# Nanobody design against a Priestia megaterium anti-anti-sigma factor

The target is an anti-anti-sigma factor from Priestia megaterium, or possibly one domain of it. The binding site is a helical surface that mixes charged and hydrophobic side chains, and the binder is a 113-residue nanobody. None of these binders has been made or assayed, so all structures and outcomes are computed.

Target sequence: MGKMTQESHDFLLQHVNKMAQEWLDSREIEENSVYTADASSEVTEYLREQNHYFTRTIVKVLKDGSFKNLSGWAKEIATKRACLGNPLYQSIRHFKTFRSIFLNKVEAFVGLHQSSITQQDIILWNRTLNEAFDRMIELFTMYYGQVAEAQVYAQKMLISELSTPVISISDKVGVLPIIGQIDDYKSNDFVEKLWCRQKTLNCLA

Starting binder: QVQLQESGGGLVQAGGSLRLSCAASGNTLADFSMGWYRQAPGKEREFVAAIDRSNDPYYADSVKGRFTISRDNAKNTVYLQMNSLKPEDTAVYYCASLSGLYWGQGTQVTVSS

Predicted complex (target, then binder):
């Protein structure tokens, strides 16, 4: 890793707050979006903290060349977005916007240090950073899909539970039709359904 | 295909001020990070000031506090306000994109004692 790679890393870290604010300022008013420009100050600060962590994670790849530490952020944030029902395409759009903001700062650094930066430095940094963004988007999409699939499964299980009929024979006697599944539902399926519903409710908290 | 034209250079006494302009034709400067560089006789070209696409300014330590870069996207022009000029500021000043793809022809600034 060359000297200028360490200086580009330090430069980007010095601008974390400015890049996050520029990203937040780029938002538009949108319905059903955590990213809406009219979000509360609490939500906005939550987004700022997530962006700071994201930025530091991406910048660290320049220093150590490792993509192994990207999954933690991706899993946590994708899970929260999916649980809140925030459409995936909105998150992808914001990755694209932030990549542009991020690479704008890299371009500025290159201009500030033209005489000290080689063409090889520029190629390496651009490749490394874009690969890190691509990997993060891939991981985000993967974890988002896992949560969305779990939510669909939980809804299907609830619908199945509500579809079990009870047929009355007399005022004091009811009969459950045997559809071949009632014994399994009474012990294992009931516990599994409660676990799935509890996990869904925790996402909404 | 972007053409950059500097203006506003000249001779000035130490302590004086000048304002350089860089007008662009061909493309909108709002899409570029732009900067000013200078080259004194017998020396390497050096960075002076830049303004990125987000309008954040950057300055070399030697000019910080004395020079101000700005941009007017409606006029497709980048400015360098130079105050408290010193003889060591004497150089040819170039407007350029920070990518290095587009360069102006330069304008001479001479600061006399």
């Amino acid at each position: 890793m060359g000297k200028m790679t360490q200086e580009s890393h330090d430069f980007l870290l010095q601008h974390v707050n400015k890049m996050a604010q520029e990203w937040l300022d780029s938002r538009e008013i949108e319905e059903n979006s955590v990213y809406t420009a009219d979000a509360s100050s609490e939500v906005t600060e939550y987004l700022r903290e997530q962006n700071h962590y994201f930025t530091r994670t991406i910048v660290k790849v320049l220093k150590d060349g490792s993509f192994k530490n990207l999954s933690g952020w991706a899993k946590e944030i994708a899970t929260k977005r999916a649980c809140l029902g925030n459409p995936l395409y909105q998150s992808i759009r914001h990755f694209k916007t932030f990549r542009s903001i991020f690479l704008n700062k890299v371009e500025a650094f290159v201009g500030l240090h033209q005489s000290s930066i080689t063409q090889q430095d520029i190629i390496l940094w651009n490749r490394t950073l874009n690969e890190a963004f691509d990997r993060m988007i891939e991981l985000f999409t993967m974890y988002y899909g896992q949560v969305a699939e779990a939510q669909v499964y939980a809804q299907k299980m609830l619908i199945s539970e509500l579809s079990t009929p009870v047929i009355s024979i007399s005022d004091k006697v009811g009969v459950l039709p045997i559809i071949g599944q009632i014994d399994d539902y009474k012990s294992n399926d009931f516990v599994e359904k409660l676990w799935c519903r509890q996990k869904t409710l925790n996402c909404l908290a | 295909q972007v053409q950059l034209q500097e203006s506003g250079g000249g001779l000035v006494q130490a302590g004086g001020s000048l304002r350089l302009s860089c007008a662009a034709s061909g493309n909108t400067l709002a899409d570029f990070s732009m900067g000013w560089y200078r080259q004194a006789p017998g020396k390497e070209r050096e960075f002076v000031a830049a303004i990125d696409r987000s309008n954040d300014p950057y300055y070399a330590d030697s000019v910080k506090g004395r020079f101000t870069i700005s941009r007017d996207n409606a006029k497709n022009t980048v400015y360098l306000q130079m105050n408290s000029l010193k003889p060591e500021d004497t150089a040819v000043y170039y407007c350029a994109s920070l990518s290095g793809l587009y360069w102006g022809q330069g304008t001479q600034v001479t600061v006399s004692s």

Numbering is sequential along each chain and follows no antibody scheme. In the starting model, the binder's CDR2 loop meets target Glu22, Asn104, Lys105 and Glu107. Binder Tyr58, Phe47 and Leu98 together cover target Phe11, Ala108, Gly111 and Leu112, while binder Tyr37 hydrogen bonds to target Gln114. Substitutions always refer to the binder.

## 1. Position 33

Changing serine 33 to threonine in CDR1 is predicted to weaken binding greatly. Ser33 hydrogen bonds to target Asn104 and Glu107, whereas the variant has no reliable pose. Threonine keeps the hydroxyl, so its extra methyl may crowd this spot.

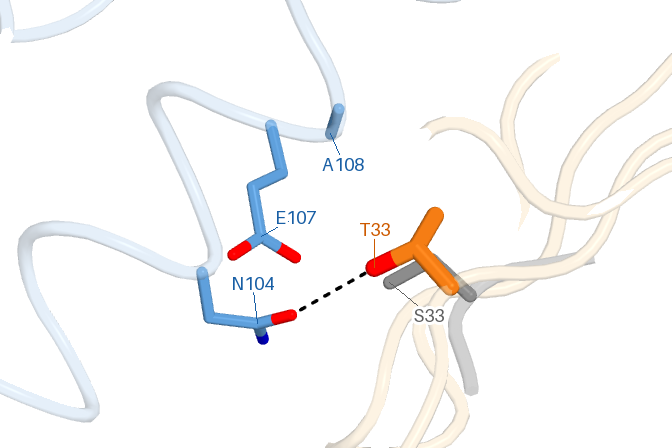
Serine 33 to threonine near Asn104, Glu107 and Ala108, with the old side chain gray, the new one orange and target residues blue. These views use one predicted model apiece and draw its polar contacts as dashes; the description keeps to bonds found in a majority of the models.

## 2. Positions 29, 33, 54 and 56

The binder with leucine 29 to isoleucine, serine 33 to glycine, serine 54 to glycine and aspartate 56 to glutamine is predicted to outbind the starting design. Gly33 reaches target Glu107 through its backbone, Gly54 gives up serine's hydrogen bonds, and Ile29 has no persistent contact.

Asp56 pairs with target Lys105 but lies near the like-charged Glu22. Neutral Gln56 instead packs against and hydrogen bonds to target Lys18. Relief of that repulsion may help, though no substitution is isolated. All four carry forward.

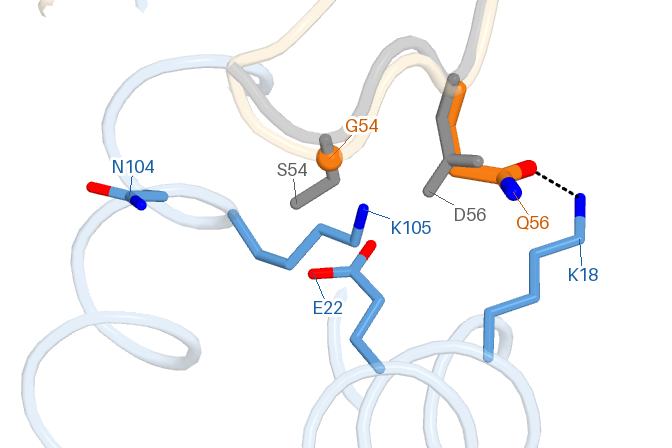
Aspartate 56 to glutamine and serine 54 to glycine near Lys18, Glu22, Asn104 and Lys105.

## 3. Positions 50, 54, 58 and 99

With alanine 50 to proline, glycine 54 to aspartate, tyrosine 58 to alanine and serine 99 to proline, the binder likely ranks far below the best design so far. No dependable pose emerges. Possible causes include losing the ring that covers target Phe11, Ala108 and Leu112, and placing an acid near target Glu22.

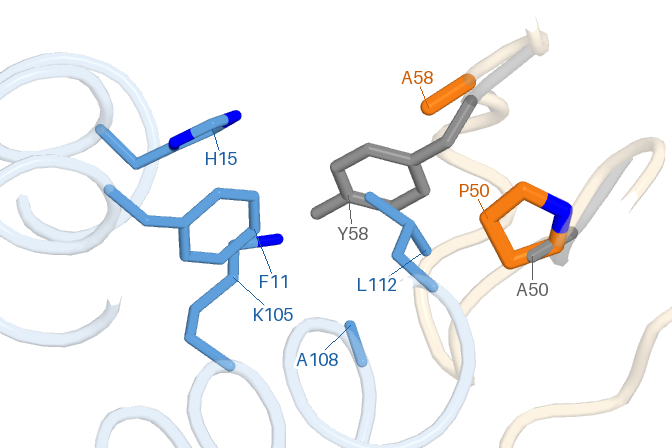
Tyrosine 58 to alanine and alanine 50 to proline, overlaid on the earlier pose near Phe11, Ala108 and Leu112.

## 4. Positions 32, 33, 97 and 98

Per the model, combining phenylalanine 32 to tyrosine, glycine 33 to serine, serine 97 to phenylalanine and leucine 98 to methionine probably lowers affinity sharply. The binder's placement becomes uncertain. In CDR3, Leu98 normally rests against target Glu107, Ala108 and Gly111, and flexible methionine or a bulky neighbor at 97 could disturb that fit.

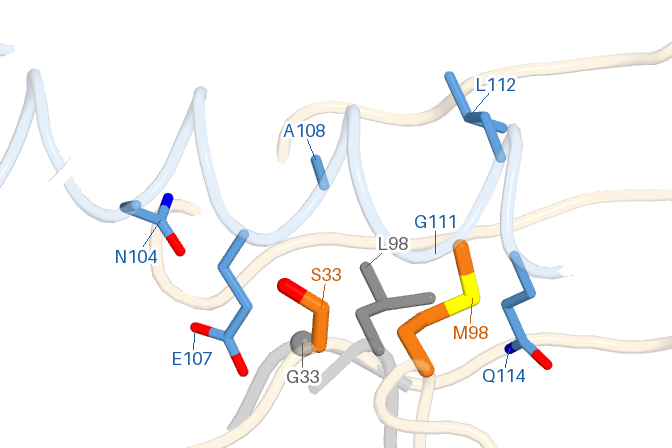
Leucine 98 to methionine and glycine 33 to serine near Glu107, Ala108 and Gly111.

## 5. Position 57

In our computational screen, proline 57 to leucine is predicted to strengthen binding. Neither side chain holds a lasting target contact. However, neighboring Gln56 gains hydrogen bonds to target His15 and Lys105, while binder Tyr58 loses its packing on His15. Removing proline's backbone constraint may let CDR2 settle differently. Leu57 is kept.

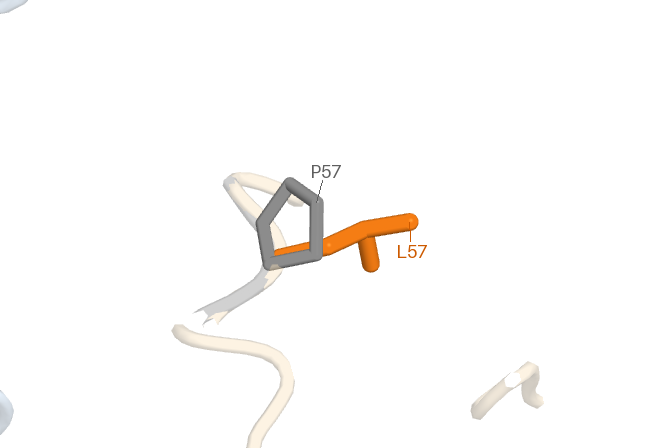
Proline 57 to leucine, with no target residue near enough to draw.

## 6. Positions 33, 58, 98 and 99

The binder with glycine 33 to asparagine, tyrosine 58 to asparagine, leucine 98 to lysine and serine 99 to aspartate is expected to fall far short of the best design so far. It lacks a credible pose. Both Tyr58 and Leu98 give way to polar residues, which probably suit the nonpolar surface around target Ala108 poorly.

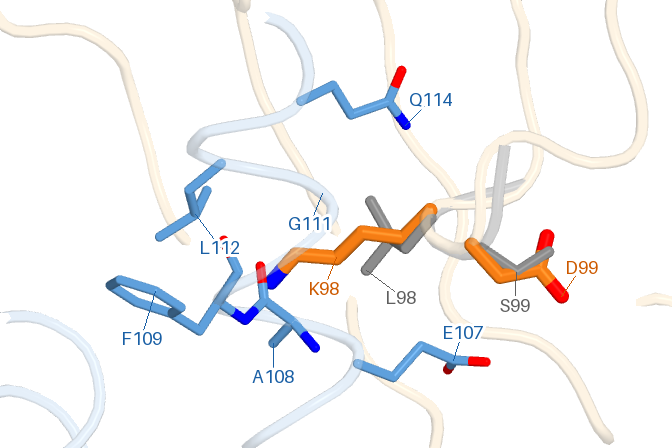
Leucine 98 to lysine and serine 99 to aspartate, overlaid on the earlier pose near Glu107, Ala108 and Gln114.

## 7. Positions 53, 58 and 99

With arginine 53 to histidine, tyrosine 58 to proline and serine 99 to arginine, the binder likely ranks far below the best design so far. The model cannot place it with confidence. Mostly neutral histidine is a poor replacement in Arg53's salt bridge to target Glu107, and proline cannot reproduce Tyr58's broad packing. Either loss could matter.

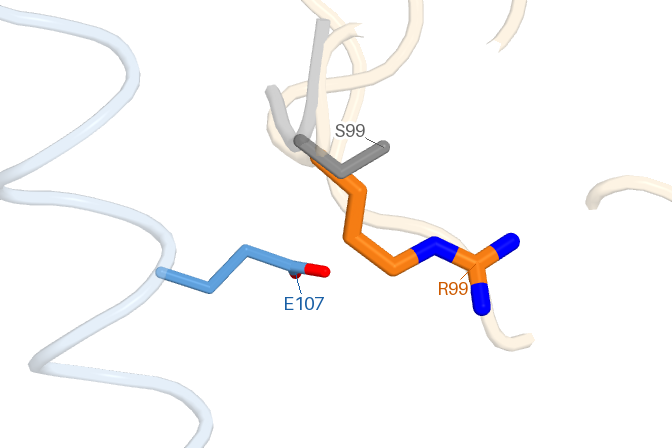
Serine 99 to arginine, overlaid on the earlier pose beside Glu107.

## 8. Positions 53, 54, 56 and 98

Per the model, combining arginine 53 to serine, glycine 54 to asparagine, glutamine 56 to methionine and leucine 98 to asparagine probably cuts affinity steeply. The pose is unresolved. The variant removes the charge facing target Glu107, the amide bonding to target His15 and Lys105, and a hydrophobic CDR3 contact, so the cause is ambiguous.

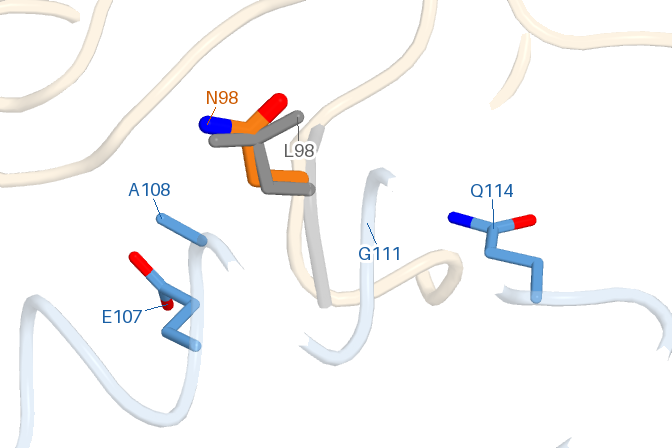
Leucine 98 to asparagine, overlaid on the earlier pose near Glu107, Ala108 and Gly111.

## 9. Positions 33, 53, 98 and 100

Together, glycine 33 to aspartate, arginine 53 to asparagine, leucine 98 to valine and glycine 100 to leucine are predicted to weaken binding greatly. No convincing complex forms. Target Glu107 would lose its positive partner and gain an acidic neighbor, while valine has less reach than leucine.

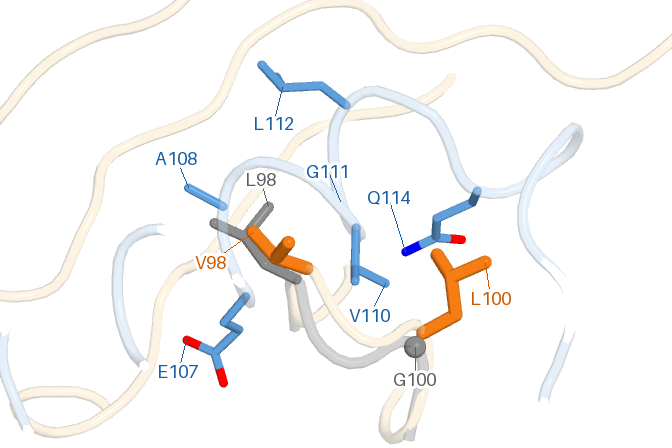
Leucine 98 to valine and glycine 100 to leucine, overlaid on the earlier pose near Ala108, Gly111 and Gln114.

## 10. Positions 31, 33, 54 and 56

The binder with aspartate 31 to asparagine, glycine 33 to serine, glycine 54 to serine and glutamine 56 to aspartate is predicted to underperform the best design so far. Ser54 hydrogen bonds to target Glu22, and Asp56 forms salt bridges with target Lys18 and Lys105. Positions 31 and 33 make little or no contact.

The bond to target His15 disappears, as does binder Leu98's backbone bond to target Gln114. These losses may outweigh the gains, since surface salt bridges often add little once the cost of shedding water is paid.

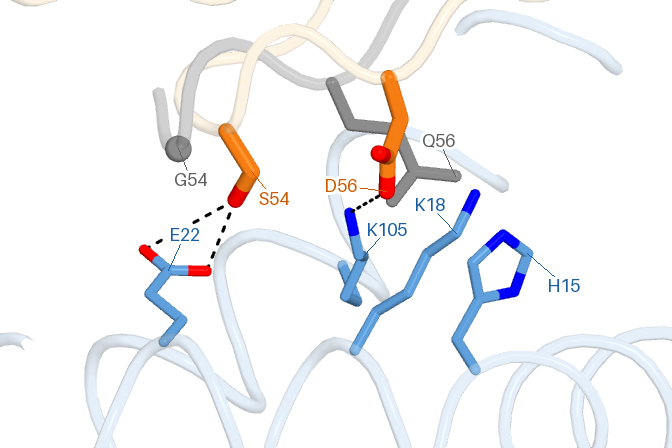
Glutamine 56 to aspartate and glycine 54 to serine near His15, Lys18, Glu22 and Lys105.

## 11. Positions 53, 54, 97 and 98

With arginine 53 to proline, glycine 54 to histidine, serine 97 to glutamate and leucine 98 to valine, the binder likely ranks far below the best design so far. Its docking is unreliable. Proline cannot form the salt bridge to target Glu107 and may reshape CDR2, while valine may leave a gap over target Ala108.

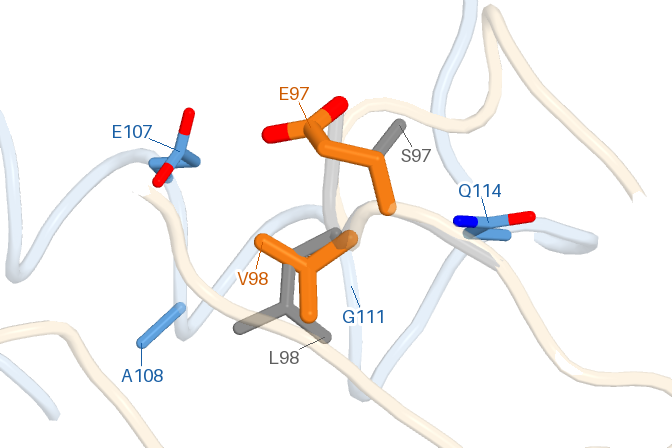
Leucine 98 to valine and serine 97 to glutamate, overlaid on the earlier pose near Glu107, Ala108 and Gln114.

## 12. Positions 58, 97 and 98

Per the model, combining tyrosine 58 to tryptophan, serine 97 to aspartate and leucine 98 to isoleucine probably lowers affinity sharply. Trp58 retains tyrosine's packing and extends it to target His15 and Lys105, but binder Gln56 loses its bond to His15. Asp97 only grazes the target.

Ile98 gains a backbone hydrogen bond with target Gly111 yet stops packing on Ala108 and Gly111. The wider aromatic contact apparently fails to offset the other changes.

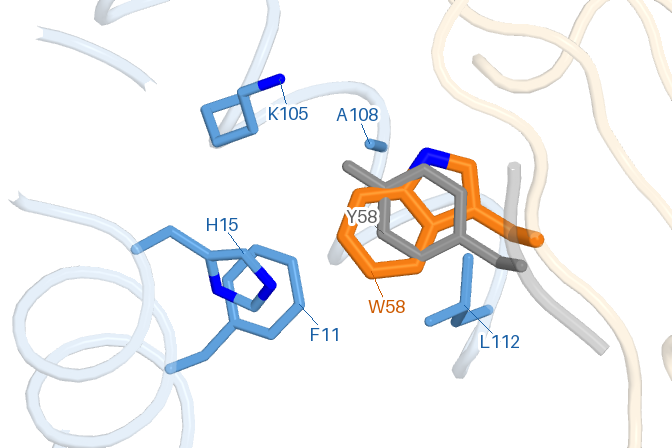
Tyrosine 58 to tryptophan near Phe11, His15, Lys105, Ala108 and Leu112.

## 13. Positions 33, 53, 97 and 98

Together, glycine 33 to valine, arginine 53 to lysine, serine 97 to aspartate and leucine 98 to isoleucine are predicted to weaken binding greatly. Val33 now packs on target Ala108, which Ile98 no longer reaches, and Asp97 makes no stable contact. Lys53 stays against target Asn104 but loses the salt bridge to Glu107, suggesting that arginine's shape matters along with its charge.

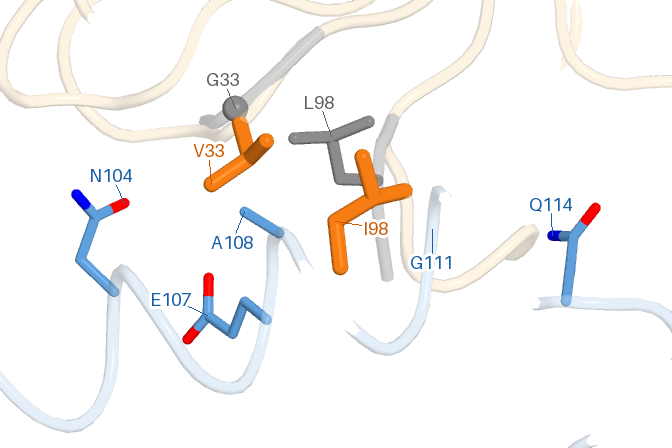
Leucine 98 to isoleucine and glycine 33 to valine near Asn104, Glu107, Ala108 and Gly111.

## 14. Positions 28, 32 and 55

The binder with threonine 28 to proline, phenylalanine 32 to tyrosine and asparagine 55 to glycine is predicted to outbind the best design so far. None of these positions consistently touches the target before or after, so contacts do not explain the gain. An effect on loop shape is possible. All three substitutions carry forward.

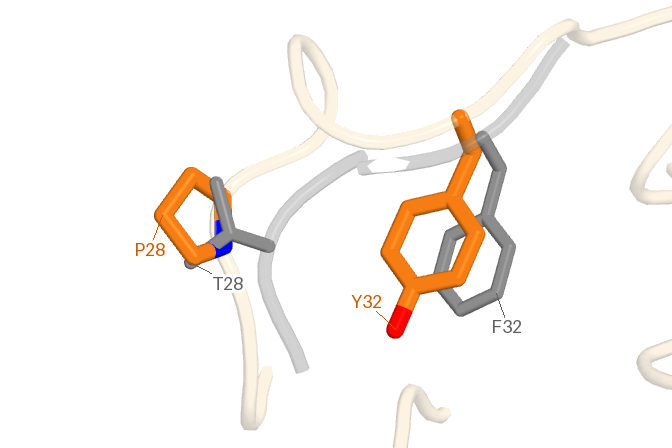
Threonine 28 to proline and phenylalanine 32 to tyrosine, with no target residue near enough to draw.

## 15. Positions 52, 58, 98 and 99

With aspartate 52 to arginine, tyrosine 58 to asparagine, leucine 98 to glycine and serine 99 to valine, the binder likely ranks far below the best design so far. No trustworthy pose results. Asp52 forms a salt bridge with target Lys105, which arginine would repel, and the packing side chains at 58 and 98 are also gone.

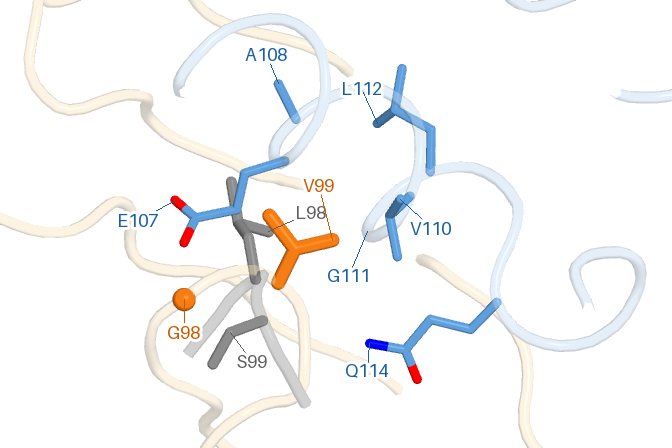
Leucine 98 to glycine and serine 99 to valine, overlaid on the earlier pose near Glu107, Ala108 and Gly111.

## 16. Position 33

Per the model, glycine 33 to asparagine probably lowers affinity. Where glycine just brushes target Glu107, asparagine hydrogen bonds to it and to the backbone of Asn104. However, binder Arg53 loses its salt bridge to Glu107, and binder Gln56 trades its bonds with target His15 and Lys105 for one with Lys18. The added side chain seems to displace more useful interactions.

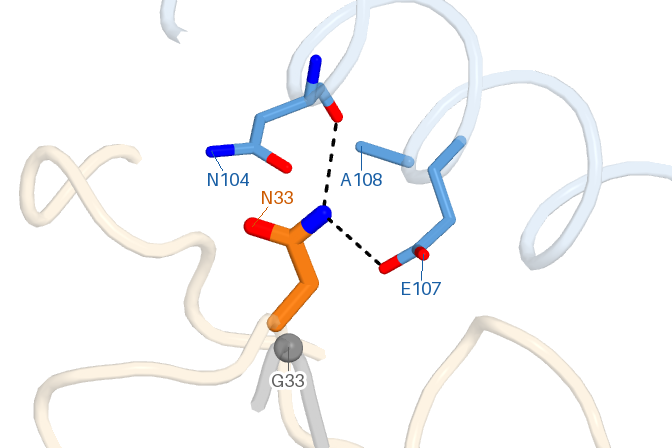
Glycine 33 to asparagine near Asn104, Glu107 and Ala108.

## 17. Position 58

In our computational screen, tyrosine 58 to asparagine is predicted to weaken binding greatly. This substitution alone leaves the binder without a reliable pose. A short polar amide probably cannot cover target Phe11, Ala108 and Leu112 as the aromatic ring does.

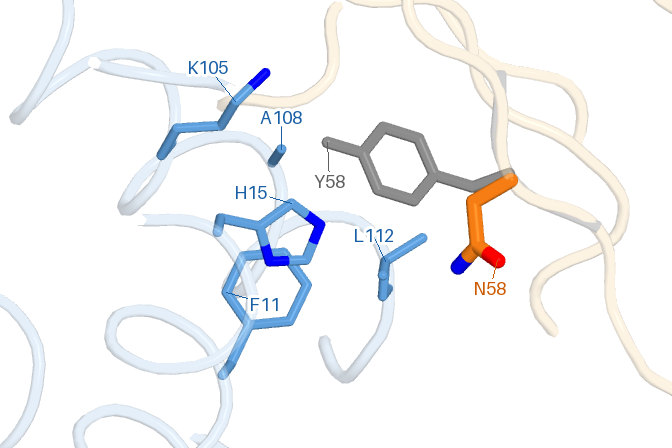
Tyrosine 58 to asparagine, overlaid on the earlier pose near Phe11, Ala108 and Leu112.

## The resulting design

Variant 14 is the overall best, with a confidently modelled interface and far better predicted binding than the start. It carries Pro28, Ile29, Tyr32, Gly33, Gly54, Gly55, Gln56 and Leu57.

Final binder: QVQLQESGGGLVQAGGSLRLSCAASGNPIADYGMGWYRQAPGKEREFVAAIDRGGQLYYADSVKGRFTISRDNAKNTVYLQMNSLKPEDTAVYYCASLSGLYWGQGTQVTVSS

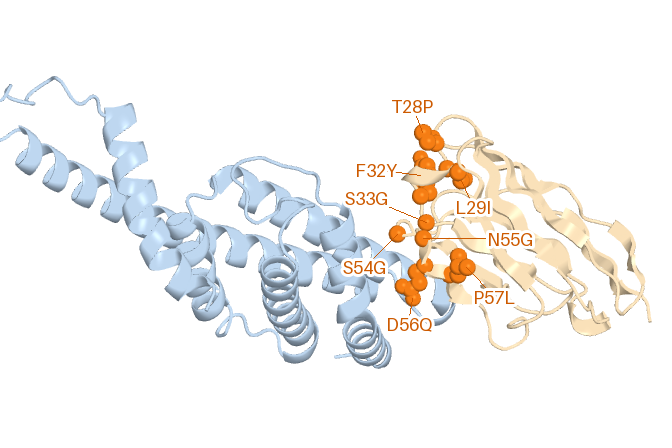
The whole final complex, with the target pale blue, the binder pale orange and side chains that differ from the start as orange spheres.

## What the target wants

The predictions favor binder Tyr58 over the hydrophobic patch of target Phe11, Ala108 and Leu112, and binder Leu98 against target Glu107, Ala108 and Gly111. Every variant replacing either fares much worse, although only Tyr58 is changed alone. In the framework, Phe47 packs on target Leu112, and Tyr37 and Trp103 meet target Gln114; none of these is varied.

Around this core, the favored polar arrangement pairs binder Arg53 with target Glu107, binder Asp52 with target Lys105, and neutral binder Gln56 with target His15, Lys18 and Lys105. The best designs have glycine at 33 and 54, and leucine improves on proline at 57, apparently indirectly.

The predictions argue against bulk at 33, small or polar replacements at 58 and 98, and new hydrogen bonds or salt bridges that come at the expense of the existing network.